The starting design was a 124-residue nanobody set against the bacterial immunogenic protein MPT70.

Target sequence: MDNTLRGTGPFTLFAPIDKAFERLPQETKDTLWANKSKLKQVLSYHVVKGKLTADDLKDGQQIQTLEGHKFTVRRDGGTIYIDKAVLKVSNIPCSNGELHVLEDVIMPPLAK

Starting nanobody: EVQLVESGGGLVRAGGSLRLSCAASLRTSNFIIITMGWFRQDPGKEREFVAAIMWGSGYTSYPDSVKGRFTISKDNARNAVYLQMNNLKPEDTAVYYCAVDALDPESDKLEEYWGQGTQVTVSS

Folding the sequences together gives this model.
């Protein structure tokens, strides 16, 4: 029973706003779009298996992403940070999970 | 699994226009499209990024070589993207491929899917 449930959703997506992508250095944007493997890695870092509401995001928590590395949750003065990015809008339901909106793009740690 | 159907390629004079279409057929409704876009390739060369759209936000991106001439748009209901190509140049001649990055609930991974390609030929 347990094994049959592992491949099913839901997912939690931490989606950057349009301005977050615009703020990336142009060389970074060009590299990401030219290199699908890198783009896939960055996009996967914004996705977590399971449904995580804002209340589920605890200060100091490290959460494993689909990319493989963990990001760190920080709560400060009522603001939630995912790594260095402000969580701008939270708890938006979507078809197969939960959606949160980030102020900035988050980047997986360098070099694997 | 996601299947991609491209259309709209062909032969056109320099300065002309073409509109490419690509529709994603999702095997189940559980897939979540994250990006769709277009790449192009001449034989023996590396694939070149042409245009992309982030599915959720609608953010679009283009390299300098096509910026201002090509426009990507989406139709959420059809899981489709369109590439309007204006002021075409002989250098735009290539096979154009549609690509999708989608979350696959069976693998729990972001998976990359590609179309078969459609030929665009721009004559002088």
């Amino acid at each position: 029973m347990d094994n049959t449930l592992r491949g099913t959703g839901p997912f939690t997506l931490f989606a950057p706003i349009d301005k977050a992508f615009e703020r990336l250095p142009q060389e970074t944007k060009d590299t990401l779009w030219a290199n699908k493997s890198k783009l896939k890695q960055v996009l996967s870092y914004h996705v977590v298996k399971g449904k995580l509401t804002a209340d589920d995001l605890k200060d100091g928590q490290q959460i494993q992403t689909l990319e493989g590395h963990k990001f760190t949750v920080r709560r400060d003065g009522g603001t939630i940070y995912i790594d260095k990015a402000v969580l701008k809008v939270s708890n938006i339901p979507c078809s197969n999970g939960e959606l949160h909106v980030l102020e900035d793009v988050i980047m997986p740690p360098l070099a694997k | 699994e996601v299947q991609l159907v491209e259309s709209g390629g062909g032969l056109v004079r320099a300065g002309g226009s073409l509109r490419l279409s690509c529709a994603a057929s999702l095997r189940t409704s559980n897939f979540i499209i994250i990006t769709m876009g277009w790449f192009r390739q001449d034989p023996g060369k590396e694939r070149e990024f042409v245009a992309a759209i982030m599915w959720g936000s609608g953010y679009t991106s283009y390299p300098d070589s096509v910026k201002g001439r090509f426009t990507i748009s989406k139709d959420n209901a059809r899981n489709a993207v369109y590439l309007q190509m204006n002021n075409l140049k002989p250098e735009d001649t290539a096979v154009y491929y549609c690509a999708v990055d989608a979350l696959d609930p069976e693998s729990d991974k972001l998976e990359e899917y590609w179309g078969q390609g459609t030929q665009v030929t721009v004559s002088s």

Numbering runs sequentially along each chain rather than by an antibody scheme. Every structure here, like every gain, loss or tie, was a computational estimate and not a measurement.

The binder's CDR1 lay against the target's Phe11, Leu13, Leu43 and Asn96. CDR2 covered the target's Phe21 and Trp33, while CDR3 reached Phe11, Val47 and the lysines at 36, 40 and 49. The binder's framework residues Phe39 and Phe49 rested on the target's Lys36 and Trp33, respectively.

The first variant put aspartate in place of Glu112 in CDR3, and the predicted effect was positive. The glutamate had only grazed the target's Lys36, whereas the shorter aspartate packed against helical Lys40 and formed a salt bridge with it. That pairing probably outweighed the loss of the backbone hydrogen bond from binder Leu110 to the same lysine. The edit was kept.

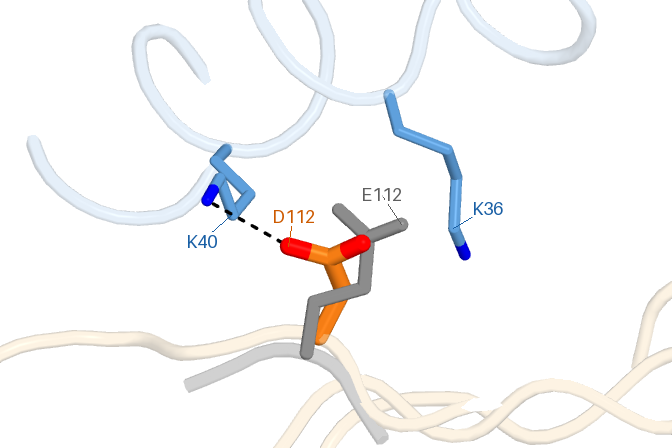
Aspartate in place of Glu112 near target Lys36 and Lys40, with the old side chain gray, the new one orange and target residues blue. These views use one predicted model apiece and draw its polar contacts as dashes; the description keeps to bonds found in a majority of the models.

Arginine in place of Pro105 in CDR3 had a strongly negative predicted effect. The proline had lightly touched the target's Thr8 and Phe11, and without it the binder had no reliable pose. Such faint contacts did not explain so large a loss.

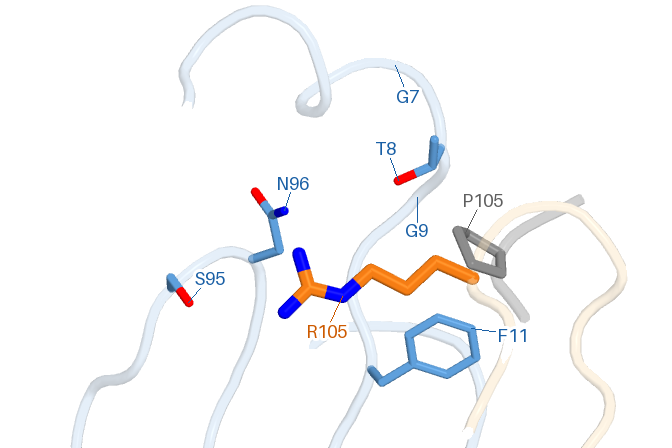
Arginine in place of Pro105, near target Thr8, Phe11 and Asn96.

With proline in place of Ser57 in CDR2, the predicted effect was negative. The serine had hydrogen-bonded to the target's Asp18, but proline, which has no hydrogen to donate, made no lasting contact, and the pose moved. The bond may have helped position this loop.

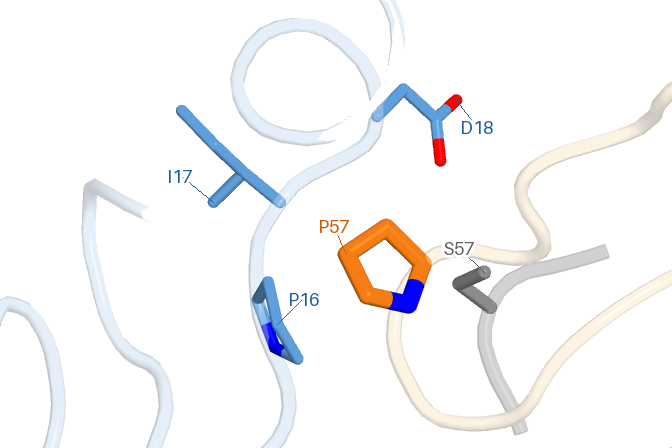
Proline in place of Ser57, beside target Pro16, Ile17 and Asp18.

Another variant combined leucine in place of Ile34, threonine in place of Ser61, glutamate in place of Asp108 and tyrosine in place of Leu110. Its predicted effect was strongly negative. On the target, Ile34 had packed against Leu43, Ser61 had hydrogen-bonded to Trp33, Asp108 had paired with Lys49, and Leu110 had touched Lys40 and Leu43. No dependable pose remained, and no single edit could be blamed.

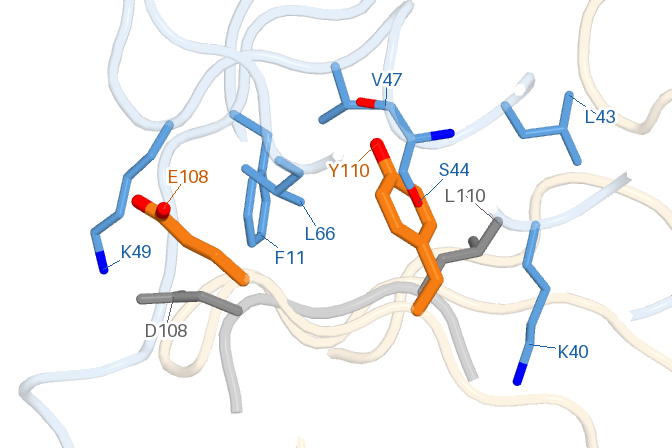
Tyrosine in place of Leu110 and glutamate in place of Asp108, laid onto the earlier pose near target Lys40, Leu43 and Lys49.

Asparagine in place of Ser57, isoleucine in place of Ser61, lysine in place of Pro105 and glutamine in place of Asp112 together gave a large negative predicted effect. The pose became uncertain. Removing the serines that bonded to the target's Asp18 and Trp33, along with the charge facing its Lys40, may have cost too many polar anchors at once.

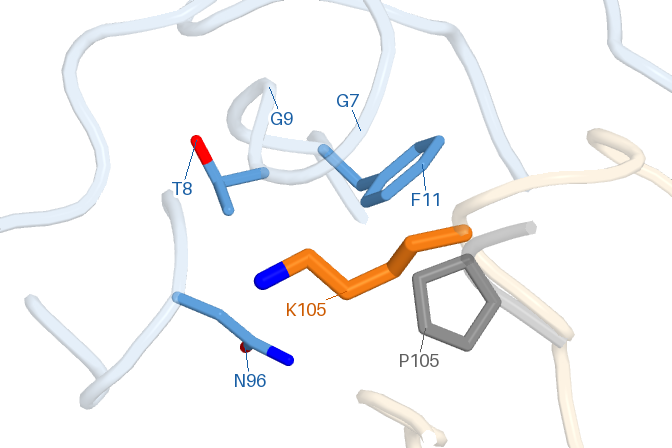
Lysine in place of Pro105, near target Thr8, Phe11 and Asn96.

For isoleucine in place of Gly56 in CDR2, the predicted effect was strongly positive. Glycine had made no stable contact, while isoleucine packed on Ala15 in a target strand. Covering this nonpolar surface was the likely benefit, even though binder Ser57 now merely rested against the target's Asp18 without a hydrogen bond. This became the best design so far.

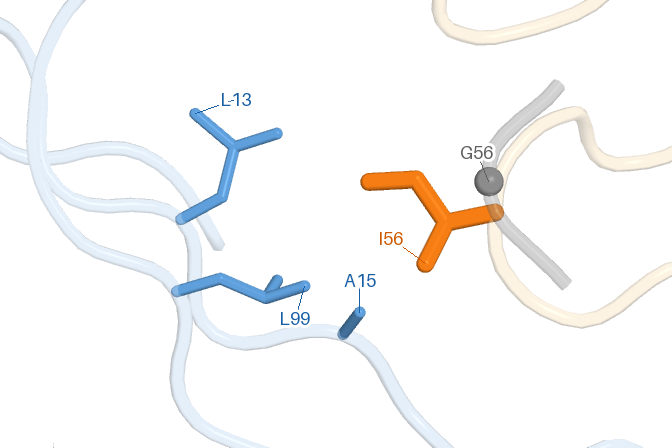
Isoleucine in place of Gly56, near target Leu13, Ala15 and Leu99.

Next came aspartate in place of Thr35, isoleucine in place of Asp101, arginine in place of Pro105 and glutamate in place of Asp108, with a positive predicted effect. In CDR1, Asp35 exchanged threonine's faint contact with the target's Leu43 for the salt bridge to Lys36 that Asp101 had supplied. In CDR3, Ile101 packed along the target's Lys36, Leu39, Lys40 and Leu43, a helix face where leucines and lysine stems suit a hydrophobic partner.

Binder Arg105 lay on the target's Phe11 and Asn96, while Glu108 retained the bridge to Lys49 and also reached Gly7. Elsewhere, binder Tyr59 gained the target's Trp33, and binder Asn30 and Ile32 lost Asn96. The whole set was carried forward, though credit could not be divided. Arg105, so costly alone, was tolerated in this changed setting.

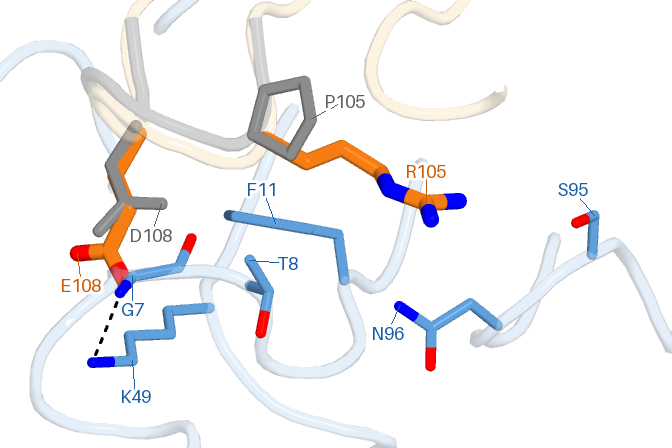
Glutamate in place of Asp108 and arginine in place of Pro105, near target Phe11, Lys49 and Asn96.

Phenylalanine in place of Met54 in CDR2 produced a strongly negative predicted effect. Methionine had packed against the target's Phe21, Trp33 and Leu43. The ring kept Phe21 and Leu43 but traded Trp33 for Pro16, and binder Ser57 lost its contact with the target's Ile17. A flexible side chain probably fitted this hydrophobic patch better than a rigid ring.

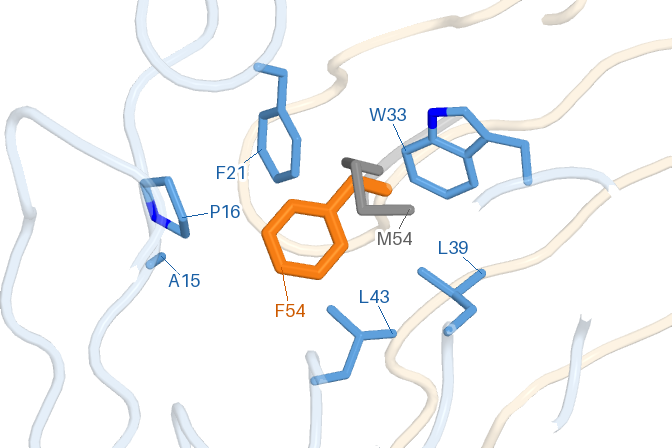
Phenylalanine in place of Met54, among target Pro16, Phe21, Trp33 and Leu43.

A variant with lysine in place of Ile34, phenylalanine in place of Ile101, glycine in place of Leu103 and glutamine in place of Glu106 had a sharply negative predicted effect. It yielded no trustworthy pose. Plausible causes included a charge beside the target's Leu43, a bulky ring against that helix, and the loss of leucine's packing on the target's Phe11, but these were not separated.

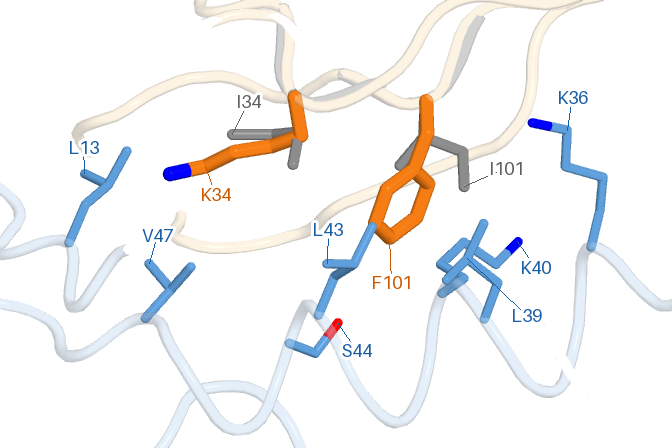
Phenylalanine in place of Ile101 and lysine in place of Ile34, laid onto the earlier pose near target Lys36, Leu39, Lys40 and Leu43.

Tyrosine in place of Glu106 in CDR3 was predicted to be neutral. Glutamate had only brushed the target's Arg6, Gly7 and Thr8. The tyrosine formed a backbone-to-backbone hydrogen bond with Gly7, which brought no evident gain, and it was not kept.

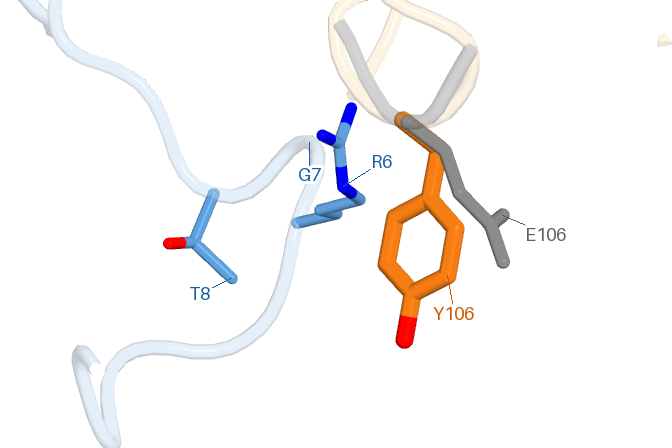
Tyrosine in place of Glu106, beside target Arg6, Gly7 and Thr8.

Aspartate in place of Glu106 likewise left the prediction about level. The shorter acid just grazed the target's Thr8, suggesting that little depended on this side chain's reach.

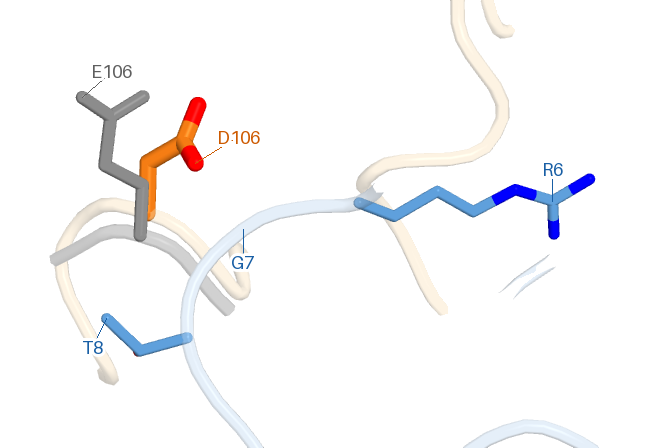
Aspartate in place of Glu106, beside target Arg6, Gly7 and Thr8.

Proline in place of Ser57 was tried again on the newer background, and its predicted effect was neutral. Serine had been packing on the target's Ile17, and proline added Asp18 and Phe21. With the hydrogen bond to Asp18 already gone, proline presumably had less to disrupt than before. Serine stayed.

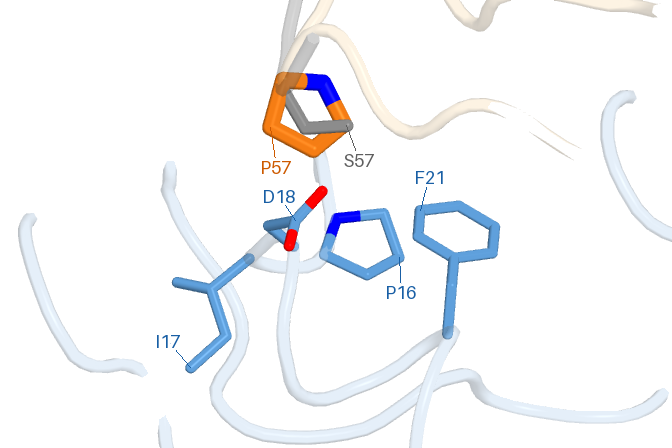
Proline in place of Ser57, near target Ile17, Asp18 and Phe21.

Arginine in place of Lys109 in CDR3 made no appreciable predicted difference. Lysine had scarcely met the target's Leu66, and arginine held no steady contact, consistent with a position at the edge of the interface.

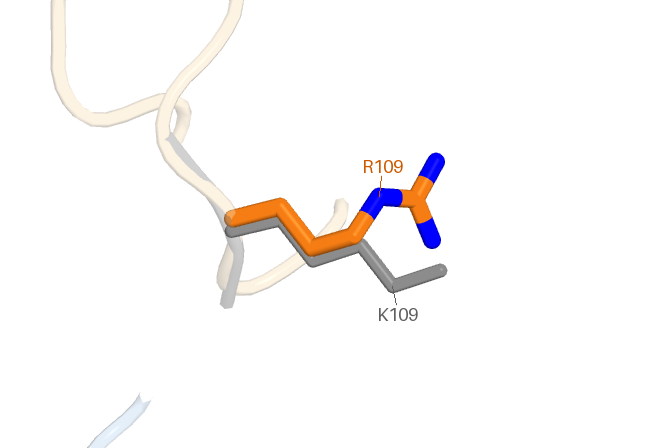
Arginine in place of Lys109, with no target residue close enough to be drawn.

Phenylalanine in place of Ile34, threonine in place of Asp35, glutamate in place of Arg105 and arginine in place of Lys109 had a negative predicted effect in combination. Phe34 spread from the target's Leu43 onto Leu13 and Val47, but Thr35 gave up the salt bridge to Lys36, and Glu105 kept Phe11 while losing Asn96. Binder Met54 and Ile101 both lost the target's Leu43, and Ile101 also lost Lys36. These losses seemed to outweigh the gains, which included a restored hydrogen bond from binder Ser61 to the target's Trp33. Arg109, neutral alone, was the least likely cause.

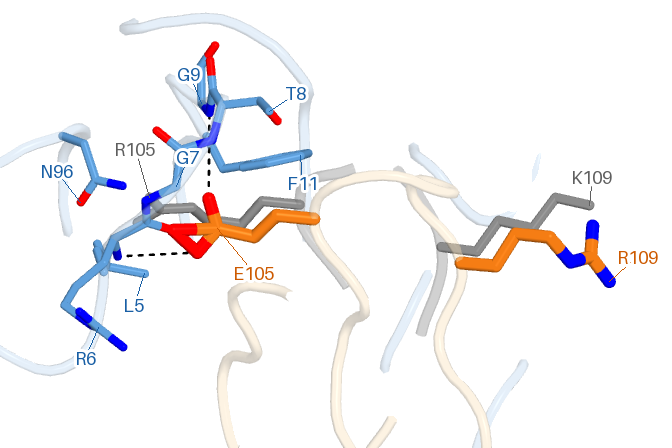
Glutamate in place of Arg105 and arginine in place of Lys109, with target Thr8, Phe11 and Asn96 among the residues drawn.

With tryptophan in place of Glu106, the predicted effect was negligible. The large ring reached the target's Thr4, and binder Arg105 gained Thr8, but extra contact at this margin apparently counted for little. Glutamate remained.

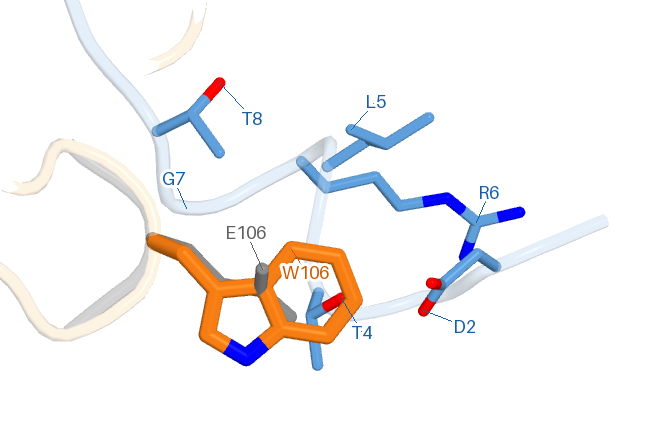
Tryptophan in place of Glu106, near target Thr4, Arg6, Gly7 and Thr8.

Glycine in place of Ser57, phenylalanine in place of Tyr59, leucine in place of Lys109 and phenylalanine in place of Leu110 gave a heavily negative predicted effect. Tyr59 had lain across the target's Asp18, Phe21, Glu22 and Trp33, and Leu110 against its Leu43. The variant had no well-defined pose. A looser CDR2, the missing tyrosine hydroxyl or crowding at position 110 could each have contributed.

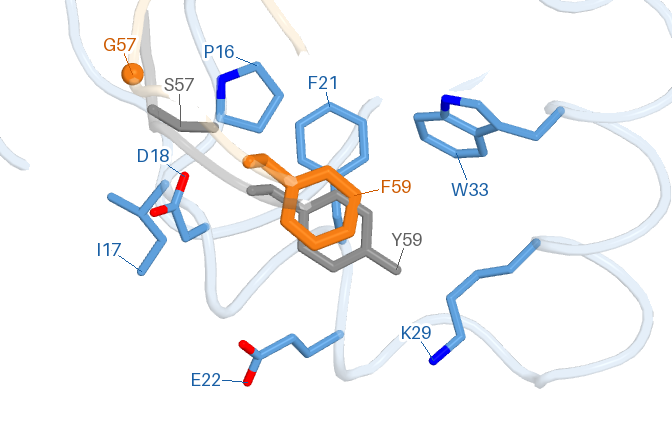
Phenylalanine in place of Tyr59 and glycine in place of Ser57, near target Ile17, Asp18, Phe21, Glu22 and Trp33.

The best design overall carried Asp35, Ile56, Ile101, Arg105, Glu108 and Asp112. Its predicted improvement over the start was large, and its interface was modelled with confidence.

Final nanobody: EVQLVESGGGLVRAGGSLRLSCAASLRTSNFIIIDMGWFRQDPGKEREFVAAIMWISGYTSYPDSVKGRFTISKDNARNAVYLQMNNLKPEDTAVYYCAVIALDRESEKLEDYWGQGTQVTVSS

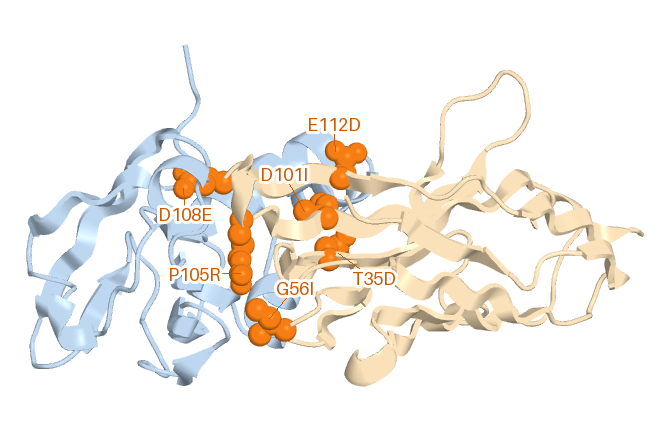
The final complex, with the target pale blue, the binder pale orange and side chains that differ from the start as orange spheres.

The predictions favored a hydrophobic centre flanked by acids. In the centre, binder Ile56 covered the target's Ala15 and Leu99, and flexible Met54 met Phe21, Trp33 and Leu43, with binder Tyr59 alongside. The binder's aliphatic Ile34, Ile101 and Leu110 gathered around the target's Leu43, while Leu103 covered its Phe11. Around these, binder Asp35, Asp112 and Glu108 paired with the target's Lys36, Lys40 and Lys49, respectively.

The predictions argued against phenylalanine at binder position 54 and, less specifically, against combinations that removed those acids or put rings or charges beside the target's Leu43. Proline at 57 and arginine at 105 depended on the surrounding design, and the edits tried alone at 106 and 109 offered no predicted gain.